Q: The target is the usher protein of Haemophilus influenzae, possibly a single domain of it, and the binder is a nanobody.

Target sequence: MIDFETKRNRLVLFNLTRTNGELLPMASEAYDEQGQFVGYVVQNGVLFAGGLQQPKGTIKVSWGNGEQNQCHFDYSVNLDNATQMQQYEKVCQ

Starting nanobody: QLQLVESGGGLVQAGGSMRLSCAASRNVDGFFMGWHRQAPGKQRELVAKISDVGTYYADSVKGRFTISRDNTKNTVYLQMNSLKVEDTAVYYCAAVSLGDFRKYWGQGTQVTVSS

Predicted complex (target, then binder):
Amino acid sequence: MIDFETKRNRLVLFNLTRTNGELLPMASEAYDEQGQFVGYVVQNGVLFAGGLQQPKGTIKVSWGNGEQNQCHFDYSVNLDNATQMQQYEKVCQ
Amino acid sequence: QLQLVESGGGLVQAGGSMRLSCAASRNVDGFFMGWHRQAPGKQRELVAKISDVGTYYADSVKGRFTISRDNTKNTVYLQMNSLKVEDTAVYYCAAVSLGDFRKYWGQGTQVTVSS
Repeated sequence: MIDFETKRNRLVLFNLTRTNGELLPMASEAYDEQGQFVGYVVQNGVLFAGGLQQPKGTIKVSWGNGEQNQCHFDYSVNLDNATQMQQYEKVCQ
Repeated sequence: QLQLVESGGGLVQAGGSMRLSCAASRNVDGFFMGWHRQAPGKQRELVAKISDVGTYYADSVKGRFTISRDNTKNTVYLQMNSLKVEDTAVYYCAAVSLGDFRKYWGQGTQVTVSS
């Protein structure tokens, strides 16, 4: 059993829209600056980011191959607050 | 914790068909499952992805490749028809666990399409 993985599961929600105002596709995958998978997009453009290792940085979201099927956004969150779900509005560009 | 093993690769003539399988070591209900490929000297690219909400295909394979899954066998398939020399690559199975936010990879299977 890998107990430290449950301690890494601090979920942060990002309500994402593209620069044109459209929602990101469901099942889009999110990666941190080191290329590590950190979450995925569910309905209504909401990114479930449960794998964040750093309180701030840049997330890249991808739903296909090439630059036309990805976007990014900067974030700053509080990973020390385990008592409340954090939710942010972001434009993914 | 999750092992993925690809099989079904090999040599095939252009215009032919081949079916890849990805056997998972445990139940993968609710996972996002996908196939990627990497041709010599190229970056790995997404080929197809399947989830509870639908499928995605890269433009280069639409109409020729079909991803499917059999949850009773914990297996994901990639049916490849009308194969082209450009489809030559190592094909990797990938799984995204929705419960623990991890991505798992198989070790790959070689597909070689000869003219």

Where do they meet?

A: The site covers target strands carrying A27, E29, Y31, Y40 and F48, and loops carrying M26, F37, G50, G64 and N65. Numbering is sequential along each chain, with no antibody scheme. All structures and outcomes here are computed predictions of the interface, not measurements.

Q: What does V96->P do in the nanobody's CDR3?

A: V96 rests against target F37. Predicted affinity is higher with proline, and this candidate becomes the baseline. P96 touches target E29 and Y40 as well as F37, although binder L98 loses a backbone hydrogen bond to Y40. The compact ring probably fits this surface better and may stiffen the loop.

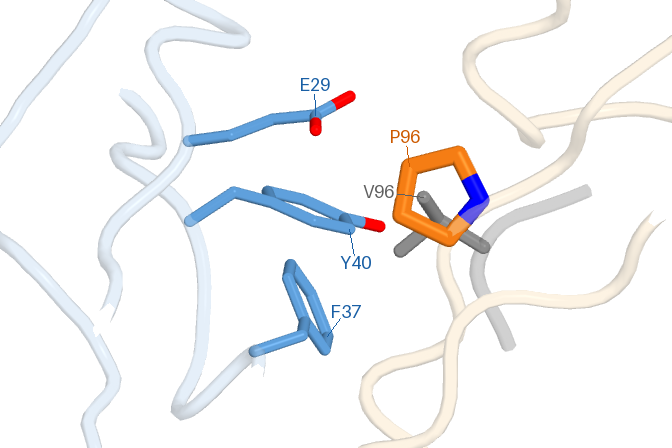
V96->P beside target E29, F37 and Y40, with the old side chain gray, the new one orange and target residues blue. The close-ups each come from a single predicted structure, whose polar contacts are dashed; a bond that most other predictions lack is treated as absent in the text.

Q: What about R102->N, also in CDR3?

A: R102 only grazes target F37. The calculation disfavors the mutation. Asparagine forms a hydrogen bond to target K7, which apparently cannot make up for arginine's length or charge.

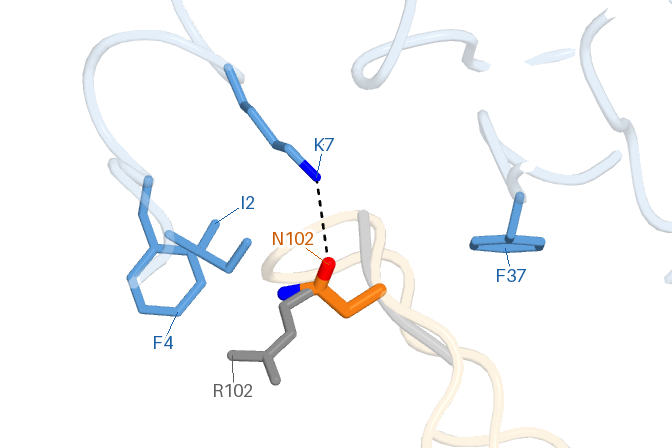
R102->N with target I2, F4, K7 and F37.

Q: And R102->S?

A: Replacing the same arginine at the edge of target F37 again lowers predicted affinity. Serine still brushes F37, while binder F32 shifts from target M26 to E29. Arginine may help indirectly, by supporting the loop.

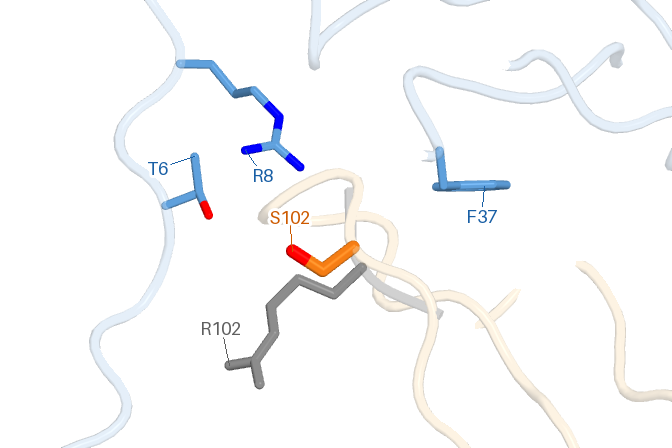
R102->S with target T6, R8 and F37.

Q: How does Y56->S fare in CDR2?

A: Y56 lies against target G64 and hydrogen-bonds to the backbone of N65. This candidate is disfavored by the calculation. Serine makes no lasting contact, probably because it is too short to reach that target loop.

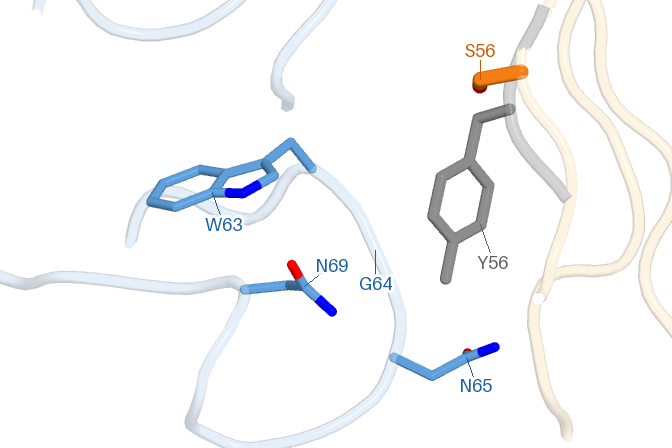
Y56->S with target W63, G64, N65 and N69.

Q: What happens with P96->A?

A: The baseline's proline touches target E29, F37 and Y40. Predicted affinity is far lower with alanine. Only the F37 contact remains, and binder Y56 loses its hold on target G64 and N65, suggesting that this position helps seat the wider interface.

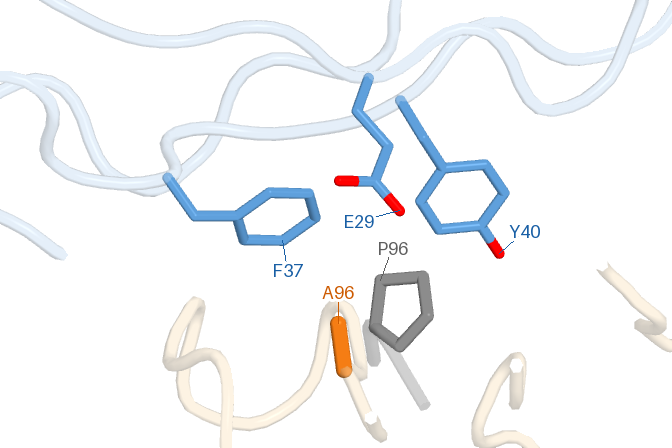
P96->A with target E29, F37 and Y40.

Q: What does Y56->E do?

A: It replaces the ring at target G64 and N65 with an acidic side chain, and predicted affinity is lower. Like serine, glutamate finds no stable partner. A broad aromatic face seems better suited to the exposed backbone around a glycine.

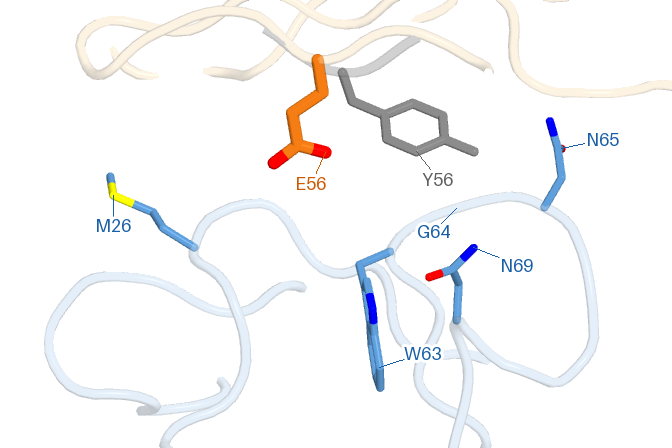
Y56->E with target M26, W63, G64, N65 and N69.

Q: And D100->F in CDR3?

A: D100 makes only glancing contact with target N9. The calculation strongly disfavors phenylalanine. The ring settles against nothing on the target. The contacts hardly explain so large an effect, though aspartate may help shape the loop.

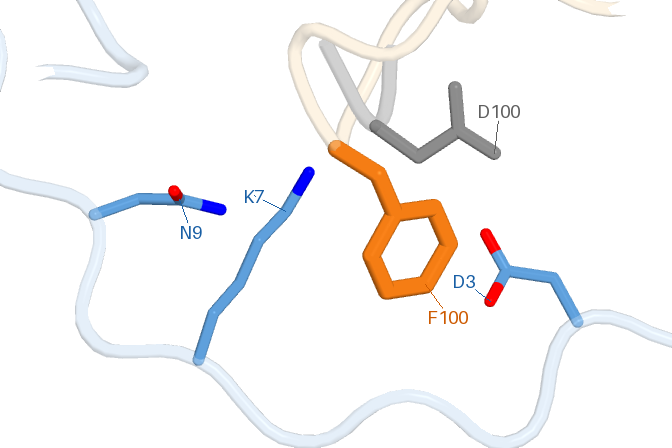
D100->F with target D3, K7 and N9.

Q: What about S51->F in CDR2?

A: S51 has no consistent contact with the target. The mutation is favored by the calculation and joins P96 in the baseline. Phenylalanine lies against target M26 and A27, plausibly covering a nonpolar patch that serine cannot reach.

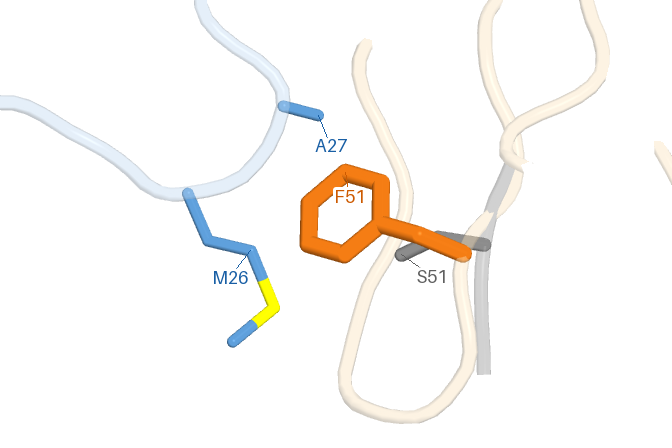
S51->F with target M26 and A27.

Q: How does F101->N in CDR3 compare?

A: In this baseline, F101 touches target L11, G39, A49, G50 and G51. Predicted affinity is about the same, so phenylalanine stays. Asparagine sits against G51 and hydrogen-bonds to the backbones of G50 and G51, which may offset the lost nonpolar contact.

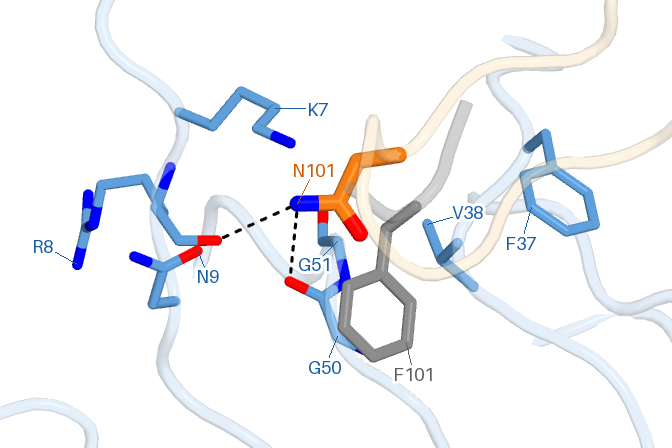
F101->N with target residues including N9, F37, G50 and G51.

Q: What does R102->G do?

A: It removes the side chain that skims target F37, and predicted affinity is far lower. The modelled complex is too uncertain for its contacts to be read. Glycine may leave CDR3 too flexible.

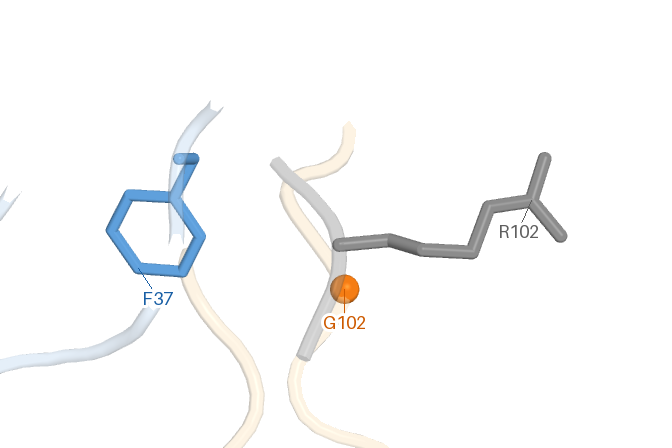
R102->G with target F37.

Q: And D100->S?

A: The aspartate just reaches target N9. This candidate is strongly disfavored by the calculation. Serine grazes N9 too, but binder V53, P96 and L98 lose contact with target M26, Y40 and G39, respectively. Both a small and a large replacement fare badly, so aspartate's charge or its effect on the loop probably matters.

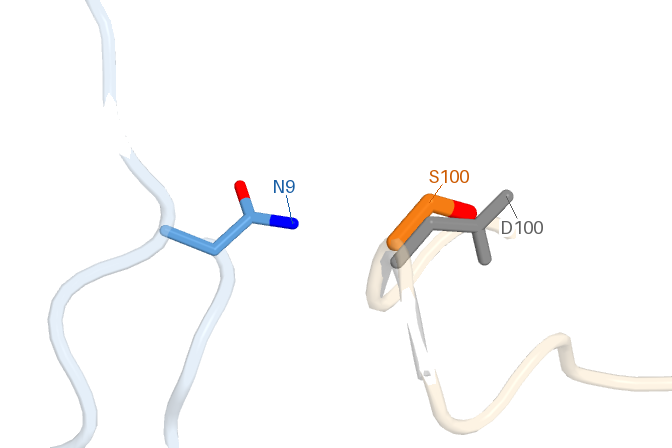
D100->S with target N9.

Q: What comes of F101->R?

A: F101 sits among target L11, G39 and A49 through G51. With arginine, predicted affinity is far lower. The new side chain touches target G51 and Q53 but brings its positive charge near target K7, and the nanobody shifts, with P96 and L98 losing some contacts. Charge repulsion is a likely cause, since neutral asparagine is tolerated.

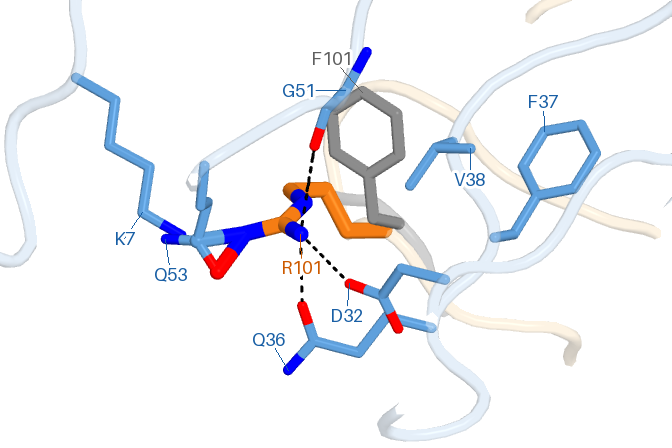
F101->R, with the old binder laid onto the new pose, near target residues including K7, G51 and Q53.

Q: What about S97->W in CDR3?

A: S97 lightly touches target F37. The calculation disfavors tryptophan. It gains no lasting contact, and binder L98, F101 and K103 lose some of their packing, so its bulk may distort the loop.

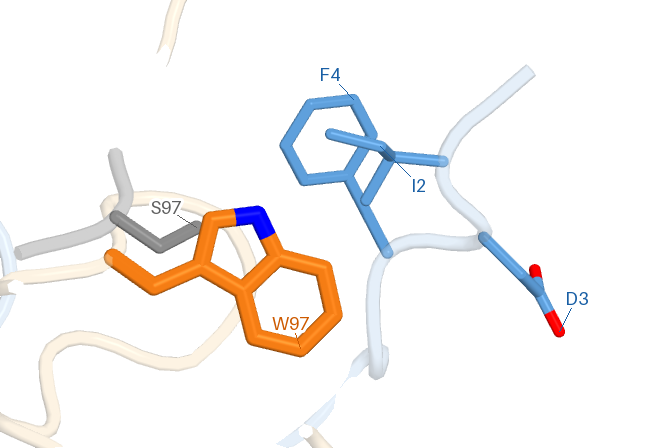
S97->W with target I2, D3 and F4.

Q: And G99->L, in the same loop?

A: G99 has no stable partner on the target. Predicted affinity is higher, and L99 enters the baseline alongside F51 and P96. Leucine has no stable partner either, so the contacts do not explain the gain. Replacing glycine may restrict the loop's motion.

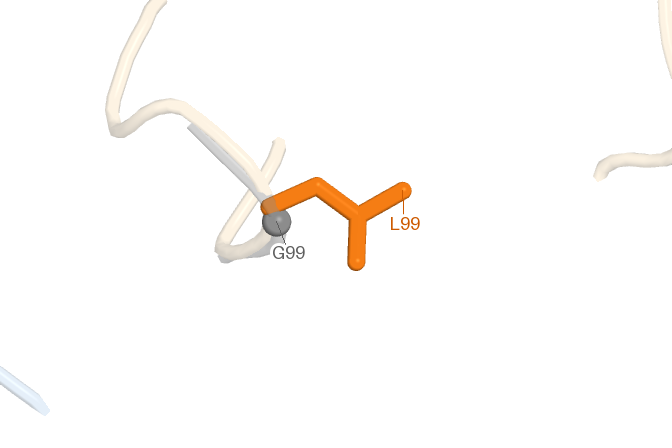
G99->L, with no target residue close enough to draw.

Q: How does P96->Y fare?

A: Proline nestles against target E29, F37 and Y40. Tyrosine is strongly disfavored by the calculation. It keeps E29 and F37 and adds a hydrogen bond to E29, but loses Y40, while binder L98 parts from target G39 and F48. Taken with valine and alanine, this suggests that proline's shape matters more than size.

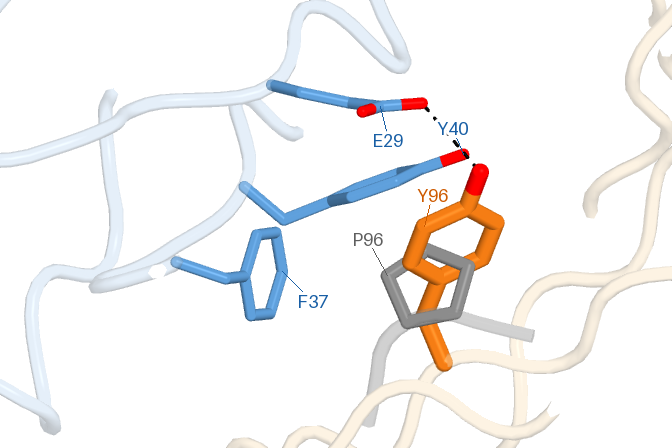
P96->Y with target E29, F37 and Y40.

Q: What does L98->E do in CDR3?

A: L98 lies across target G39, Y40 and F48. This candidate has lower predicted affinity. Glutamate only skims Y40, and binder P96 loses target E29 and Y40. A charged group probably suits this aromatic patch poorly.

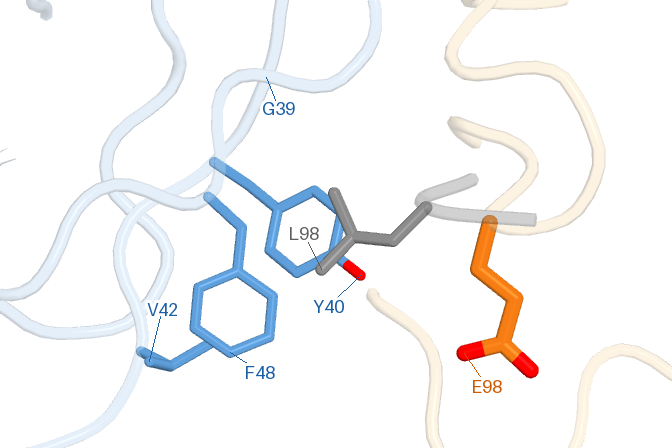
L98->E with target G39, Y40, V42 and F48.

Q: And F51->H in CDR2?

A: F51 covers target M26 and A27. Predicted affinity is essentially unchanged, and the baseline keeps phenylalanine. Histidine makes only marginal contact with M26, so close packing may not be the whole reason phenylalanine outdoes serine. Having a ring here may be enough.

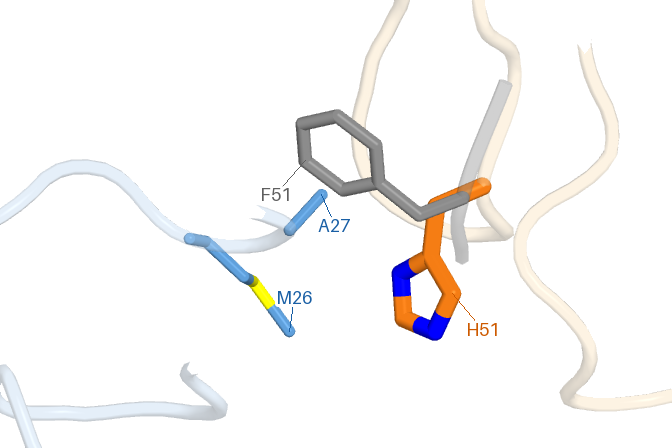
F51->H with target M26 and A27.

Q: What happens with S97->N?

A: S97 now brushes target F37 and Y40. The calculation disfavors the mutation. Asparagine makes no consistent contact, and its neighbors P96 and L98 lose some of theirs. As with tryptophan, a side chain larger than serine may disturb the loop.

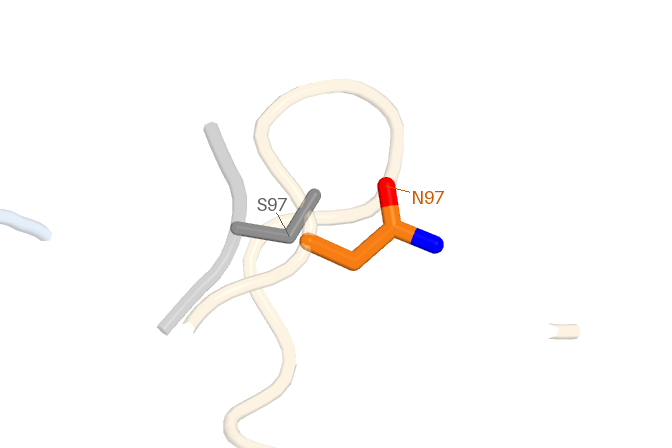
S97->N, with no target residue close enough to draw.

Q: What about F32->L in CDR1?

A: F32 touches target M26, A27 and Y40. Leucine gives higher predicted affinity and is carried into the baseline. It keeps A27 and Y40 while giving up M26. The contacts do not show why this helps, though a smaller side chain may fit more easily now that binder F51 occupies the same patch.

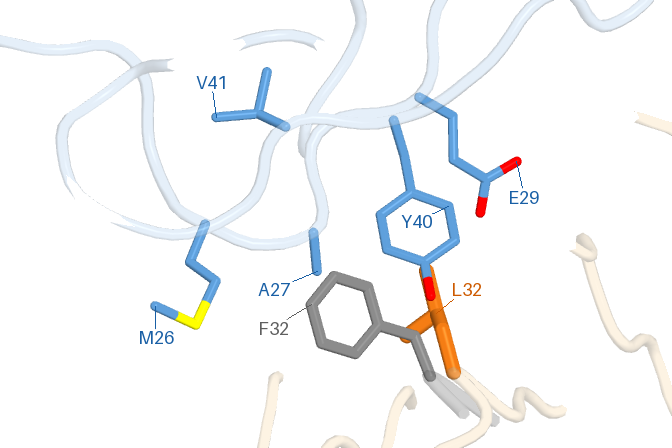
F32->L with target M26, A27, E29, Y40 and V41.

Q: Which candidate is best overall?

A: The one combining V96->P, S51->F, G99->L and F32->L. Its predicted affinity is far higher than the starting nanobody's, and its interface is modelled with confidence.

Final nanobody: QLQLVESGGGLVQAGGSMRLSCAASRNVDGFLMGWHRQAPGKQRELVAKIFDVGTYYADSVKGRFTISRDNTKNTVYLQMNSLKVEDTAVYYCAAPSLLDFRKYWGQGTQVTVSS

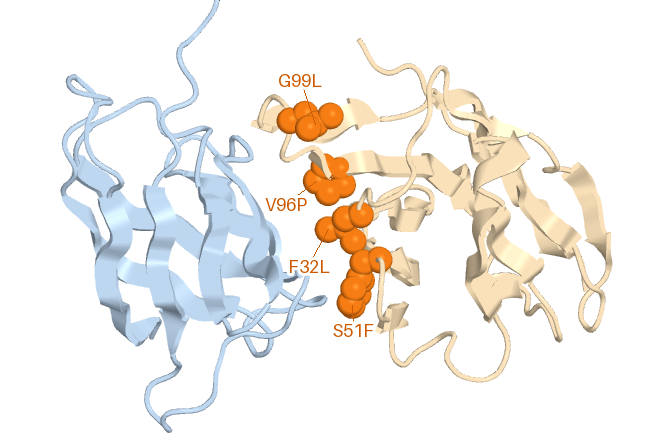
The final complex, with the target pale blue, the binder pale orange and side chains that differ from the start as orange spheres.

Q: What does this target want from a binder?

A: The predictions favor a snug nonpolar center: binder P96 against target E29, F37 and Y40, L98 across G39, Y40 and F48, and L32 on A27 and Y40. They also favor a ring at binder position 51, near target M26, and tyrosine at 56, against target G64. Binder K49 and K103 form salt bridges with target E29, and framework L46 makes a backbone hydrogen bond to target N65, though no mutation tests these.

Within CDR3, the calculation prefers S97, L99, D100 and R102 despite their sparse contacts, so a residue that hardly meets the target is not necessarily free to change. Binder position 101 accepts phenylalanine or asparagine. The predictions argue against a positive charge there near target K7, an acid at 98, serine or glutamate at 56, larger side chains at 97, and trading away the proline at 96.